Substitutions in a nanobody designed against a Nakamurella nucleotide pyrophosphohydrolase

The target was a nucleotide pyrophosphohydrolase from Nakamurella, or possibly one domain of it. The site comprised a loop and the helices around it.

Target sequence: MITPHTSGPGPQIDAFTGRLRAWPVSSWRHGDRAARTRRALQELADLAAPQPGEHPVPDLGAHVLADQLVVLVRAARDAGVEEDRLAGLLDALAGDLGLRR

The binder was a nanobody of 121 residues, with this starting sequence: QVQLQESGGGLVQPGGSLRLSCAASGFTSNFIFSSWVRQAPGEGREWVSTISDDGGSTYYADSVEGRFTIARDNVKNTLYLLMDSLKSDDTAVYYCARFGPDSTIAAFAYWGQGTQVTVSS

Backbone model:
Amino acid sequence: MITPHTSGPGPQIDAFTGRLRAWPVSSWRHGDRAARTRRALQELADLAAPQPGEHPVPDLGAHVLADQLVVLVRAARDAGVEEDRLAGLLDALAGDLGLRR
Amino acid sequence: QVQLQESGGGLVQPGGSLRLSCAASGFTSNFIFSSWVRQAPGEGREWVSTISDDGGSTYYADSVEGRFTIARDNVKNTLYLLMDSLKSDDTAVYYCARFGPDSTIAAFAYWGQGTQVTVSS
């Protein structure tokens, strides 16, 4: 597919993931933020994978959750997932994490 | 194609020490993290430790902090886990894993086959 929609919410998605990369581990320990984020990582992996459910995203510790998110957003984009779909998923995550967009 | 092989496991008494190694073969890695994860009999996998690709950041699970040390040797492309003050609760198969952009071709992480650590008197 050669015709991506580049005018969508892509820069806002990248800004959000960038903000999470700046979080200290203590922010990830608040409530169930890490668990909710791991669910979002798995949703992204399922969207990016040719056979959903065959690519479990490993728990590598809370310190690396944001970087895992960046990698999986990129993988979903490379698989052709629409930016609006990615934005919706990340907006739901932002709500789960107690953030205002 | 990246292949990971753990070694250095064995039987050790409580209070003892072991050094685990994870050799990577294949080609240059674009991994952003390297990690140790362990699995005790009848349990799920438990994250142990993570090191950033540049070696600048290391992280440990609360259960091992102060006793285990993760390190990299970039010349040998080898990941280490130095385990001191071992306890019976540390008995598990220890796996190394690498995560990063190149892992997205077929999977998001590469795993080794594991090495058994047994801590018993």

All structures and binding effects described here, however plausible, were computed rather than measured. Numbering is sequential along each chain and follows no antibody scheme.

In the starting model, binder Trp47 and Thr50 hydrogen-bonded to the backbone of target Leu60, and binder Asp62 formed a salt bridge with target Arg29. CDR1 and CDR3 lay against the target helix bearing Asp67 and Val71. Each round altered the working design, meaning the best so far, and only substitutions that improved it were carried forward.

Round 1 tested F33N in CDR1, where phenylalanine rested on target Val64 and Asp67. The variant was predicted to bind more weakly than the starting design. Asparagine kept the Val64 contact and hydrogen-bonded to Asp67, which probably did not repay the loss of nonpolar surface.

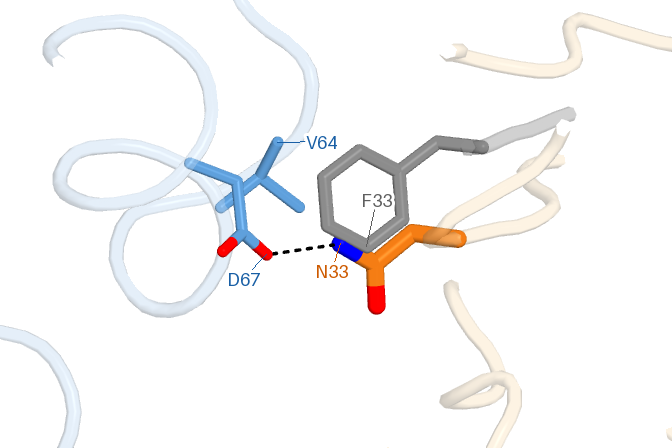
F33N beside target Val64 and Asp67, with the old side chain gray, the new one orange and target residues blue. In every panel, a dashed line is a polar contact in that particular model; the description keeps to bonds found in a majority of the models.

Round 2 introduced T104W/A107T in CDR3, where Thr104 had no stable partner and Ala107 grazed target His55. Predicted affinity went down. Trp104 reached target Ala75 and Thr107 brushed target Pro56 and Pro58, but binder Phe108 and Ala109 lost Ala75 and Pro58, respectively. The larger side chains may simply have displaced existing contacts.

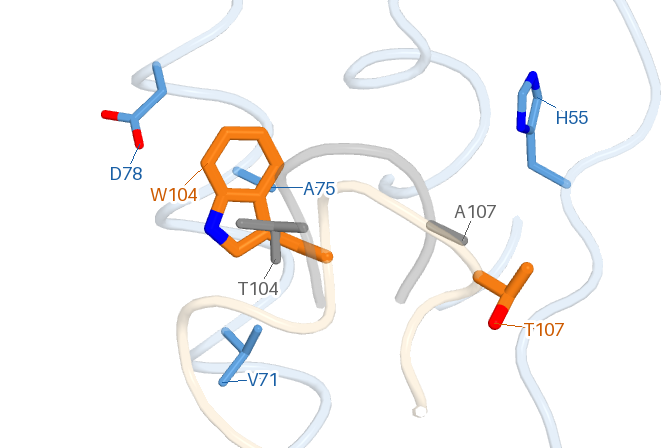
T104W/A107T with target His55, Val71, Ala75 and Asp78.

Round 3 made P101R, replacing a CDR3 proline that lay against target Val71. The modelled hold on the target was essentially unchanged, and proline stayed. Arginine leaned on target Arg74 instead, apparently an even trade.

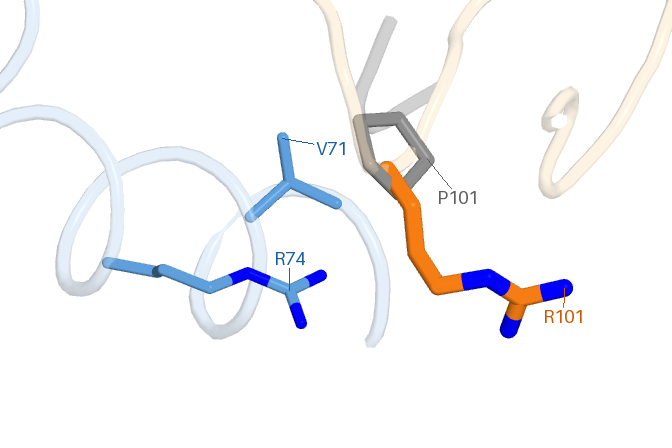
P101R with target Val71 and Arg74.

Round 4 tested F33L, again replacing the ring on target Val64 and Asp67. The predicted interface was better than that of the working design, and the substitution was kept. Leucine preserved both contacts and added target Leu60, suggesting that a smaller, still nonpolar side chain fitted more easily between loop and helix.

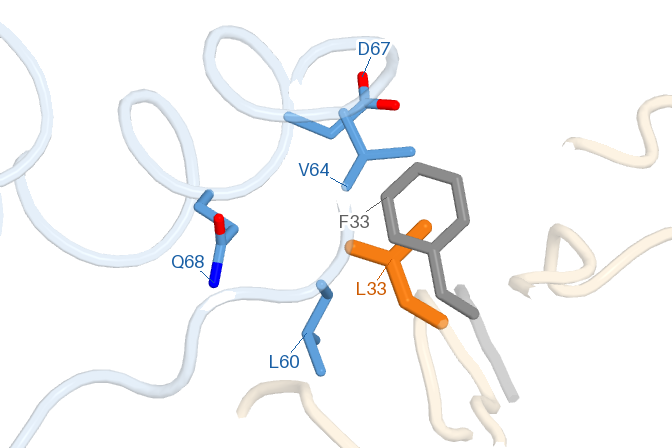
F33L with target Leu60, Val64, Asp67 and Gln68.

Round 5 introduced S35H at a CDR1 serine that only just reached target Leu60. Computed affinity moved sharply downward. The complex could not be modelled reliably, so crowding by the larger ring remained a conjecture.

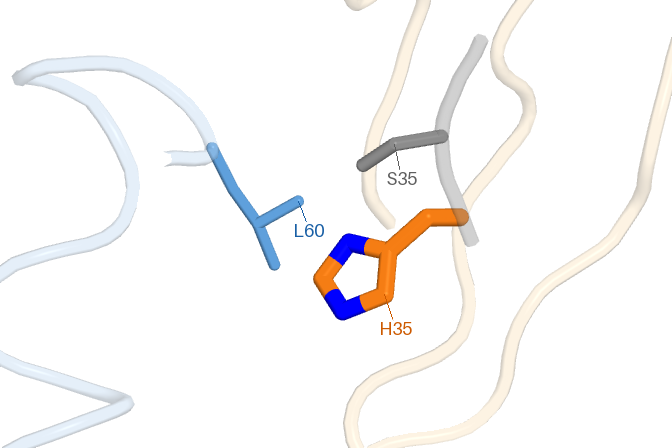
S35H with target Leu60.

Round 6 evaluated F99Q in CDR3, where phenylalanine now contacted target Val57, Pro58, Leu60, Gln68, Val71 and Leu72. The predicted effect on binding was strongly unfavorable. No dependable binding geometry emerged, but a polar amide was presumably a poor match for this largely hydrophobic pocket.

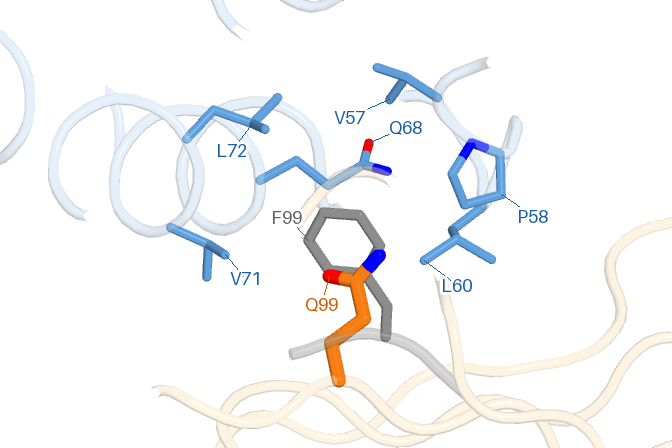
F99Q with target Val57, Pro58, Leu60, Gln68, Val71 and Leu72.

Round 7 made A109P at a CDR3 alanine resting on target Pro58. The variant was predicted to bind far more weakly. Proline kept that contact, but binder Phe99 lost Pro58 and binder Pro101 lost target Val71. Its constrained backbone may have distorted CDR3.

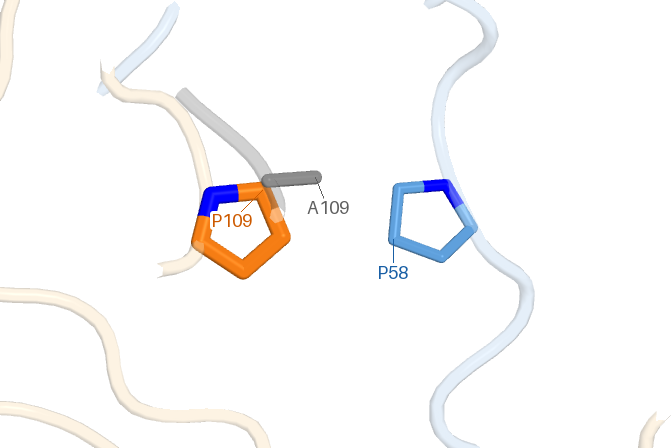
A109P with target Pro58.

Round 8 combined I32V/P101L, at CDR1 and CDR3 positions that both touched target Val71. Predicted affinity went up, and both substitutions entered the working design. Val32 had no consistent contact in this model, whereas Leu101 spanned target Val71, Arg74 and Ala75. Broader coverage of the helix was a possible reason, although neither substitution was tested alone.

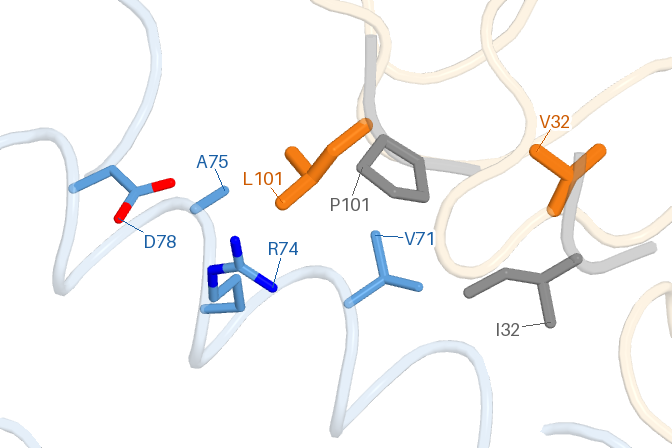
I32V/P101L with target Val71, Arg74, Ala75 and Asp78.

Round 9 tested S35M/F108H. Binder Ser35 grazed target Leu60, and Phe108 in CDR3 sat on target Ala45, Ala48, Leu72 and Ala75. The modelled hold loosened greatly. Met35 reached Leu60, but His108 left the nonpolar patch for target His55, the binder shifted, and its Trp47 lost the hydrogen bond to Leu60. Bulk at position 35, polarity at 108 or both could have been responsible.

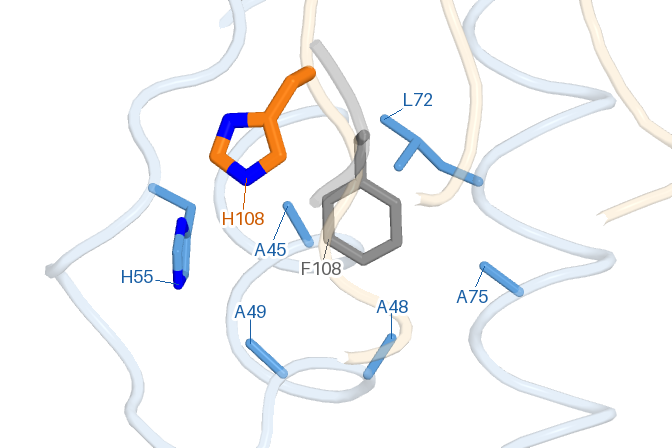
F108H with target Ala45, Ala48, His55, Leu72 and Ala75.

Round 10 introduced S52R at a CDR2 serine with no lasting target contact. The predicted interface improved on that of the working design, and arginine was retained. It formed a salt bridge with target Asp67, which apparently outweighed both the nearby positive charge of target Arg21 and the loss of contact between binder Leu101 and target Val71.

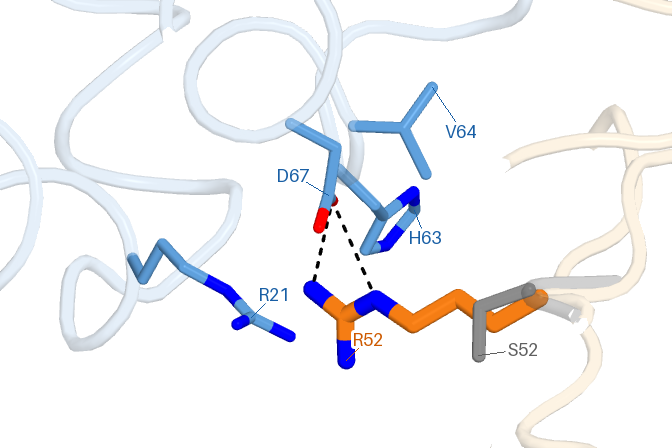
S52R with target Arg21, His63, Val64 and Asp67.

Round 11 made L33Y/S103K. Binder Leu33 contacted target Leu60, Val64 and Asp67, while Ser103 in CDR3 skimmed target Asp78. Expected affinity moved steeply downward. The binder could not be placed with confidence, leaving no contacts to explain the result. Tyrosine may have been too large for the space, but an effect of lysine could not be excluded.

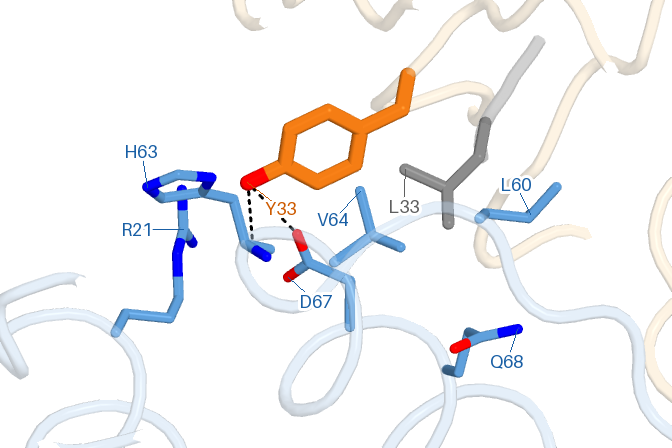
L33Y with target Leu60, Val64, Asp67 and neighboring residues.

Round 12 evaluated F99H, at the ring lodged between target Val57, Pro58 and Leu60 in the loop and Gln68, Val71 and Leu72 in the helix. The prediction was strongly unfavorable. Histidine retained only Leu60, Gln68 and Val71, and the salt bridge from binder Asp62 to target Arg29 disappeared. A smaller, more polar ring seemed insufficient for the pocket.

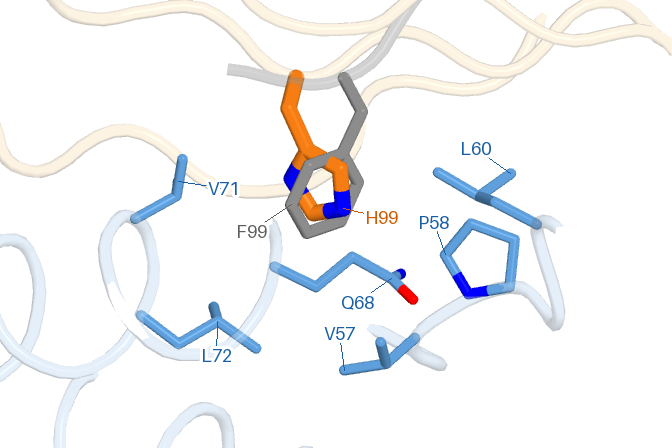
F99H with target Val57, Pro58, Leu60, Gln68, Val71 and Leu72.

Round 13 tested L33I/F99V, changing the same pocket residue together with the leucine on target Leu60, Val64 and Asp67. The variant was predicted to bind more weakly. Ile33 kept the leucine's partners and added target Gln68, while Val99 reached only target Val71, and the salt bridge to target Arg29 was lost. An underfilled pocket was plausible, although the two effects were not separated.

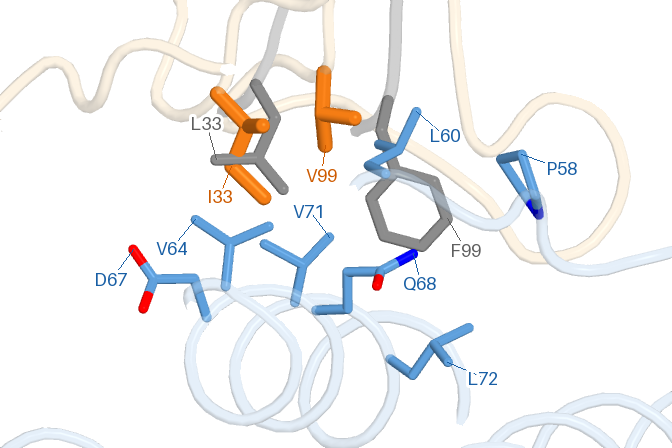
L33I/F99V with target Pro58, Leu60, Val64, Asp67, Gln68, Val71 and Leu72.

Round 14 introduced L33F/L101S, replacing one leucine on target Leu60, Val64 and Asp67 and another on target Arg74 and Ala75. Predicted affinity went down by a wide margin. Phe33 kept the former contacts, this time including Leu60, and added target Gln68, but Ser101 merely brushed Arg74. Lost packing on the helix may have compounded the return to a less favored residue at position 33.

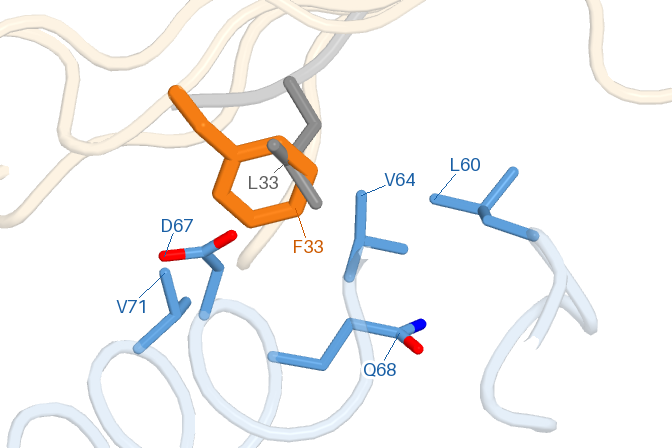
L33F with target Leu60, Val64, Asp67, Gln68 and Val71.

Round 15 made F99I, at the phenylalanine bridging the target loop around Pro58 and the helix around Val71. The modelled hold loosened. Isoleucine touched only target Leu60 and Val71, and binder Leu101 lost target Arg74 and Ala75. Hydrophobicity without the ring's size and shape appeared to satisfy the pocket only partly.

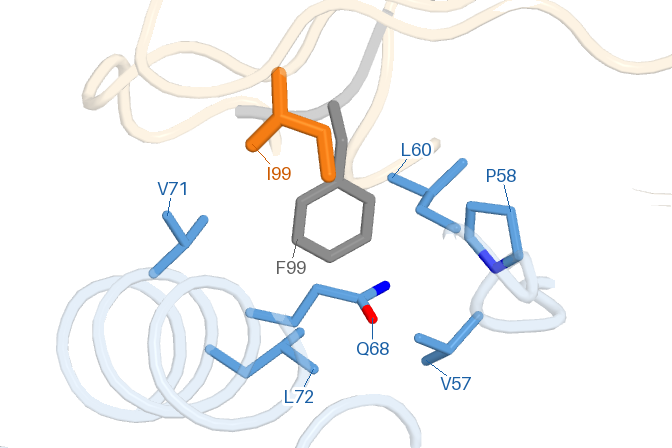
F99I with target Val57, Pro58, Leu60, Gln68, Val71 and Leu72.

Round 16 tested R52L, replacing the arginine that paired with target Asp67 near target Arg21. The predicted interface was worse than that of the working design. Leucine lay against target Val64 and Asp67, while binder Leu33 lost Asp67. Nonpolar contact probably could not make up for the salt bridge.

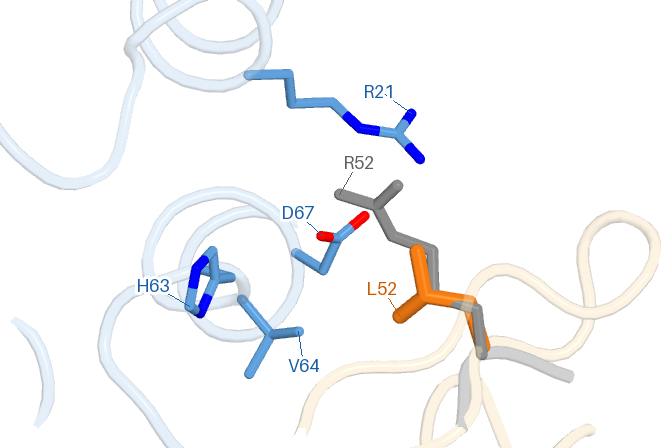
R52L with target Arg21, His63, Val64 and Asp67.

Round 17 combined L33F/R52Y, changing the leucine on target Leu60, Val64 and Asp67 and the arginine paired with that aspartate. Computed affinity moved far downward. Tyr52 hydrogen-bonded to target Arg21 and Asp67, and Phe33 exchanged Leu60 for target Gln68 and Val71. The binder shifted, and its Trp47 and Thr50 lost their hydrogen bonds to the Leu60 backbone. Together, the two rings may have levered it out of position.

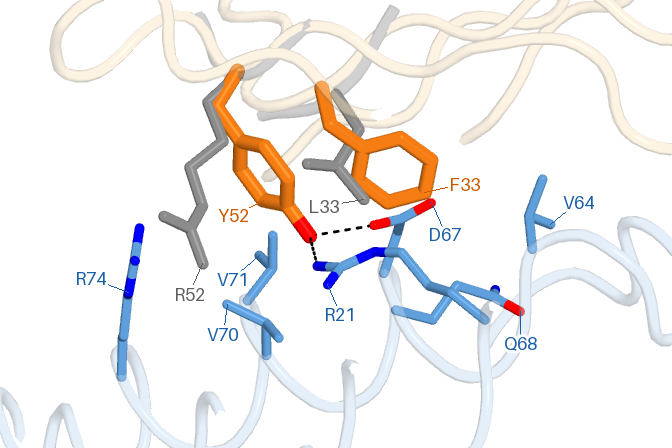
L33F/R52Y with target Arg21, Val64, Asp67, Gln68 and Val71, the previous binder superimposed on the new pose.

The best design overall was the one reached in round 10. It carried I32V/F33L/S52R/P101L, had a confidently modelled interface, and was predicted to bind far better than the starting design.

Final sequence: QVQLQESGGGLVQPGGSLRLSCAASGFTSNFVLSSWVRQAPGEGREWVSTIRDDGGSTYYADSVEGRFTIARDNVKNTLYLLMDSLKSDDTAVYYCARFGLDSTIAAFAYWGQGTQVTVSS

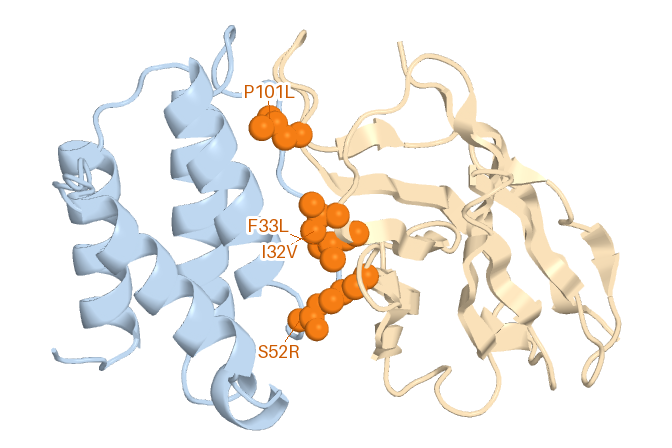
The final complex, with the target pale blue, the binder pale orange and side chains that differ from the start as orange spheres.

The predictions favored a hydrophobic core on the binder: Phe99 between the target loop and helix, and leucine at position 33 against target Leu60 and Val64. Beside this core they favored Arg52 paired with target Asp67. Val32 and Leu101 were favored as a pair, covering target Val71, Arg74 and Ala75 in the final model. Binder Phe108 lay on target Ala45, His55 and Leu72, and binder Ala109 and Trp111 on target Pro58. Binder Trp47, Thr50, Tyr59 and Asp62 were never varied, but supplied the hydrogen bonds to target Leu60, packing on target His63 and Val64, and the salt bridge to target Arg29.

The predictions argued against smaller or more polar residues at binder position 99, asparagine or phenylalanine at 33, histidine at 35, proline at 109 and leucine at 52. Polar residues at 101 and 108 and added bulk at 104 and 107 were disfavored only in combinations, so their individual costs remained uncertain. In general, the predictions favored side chains that extended the interface while leaving the core packing and backbone hydrogen bonds in place.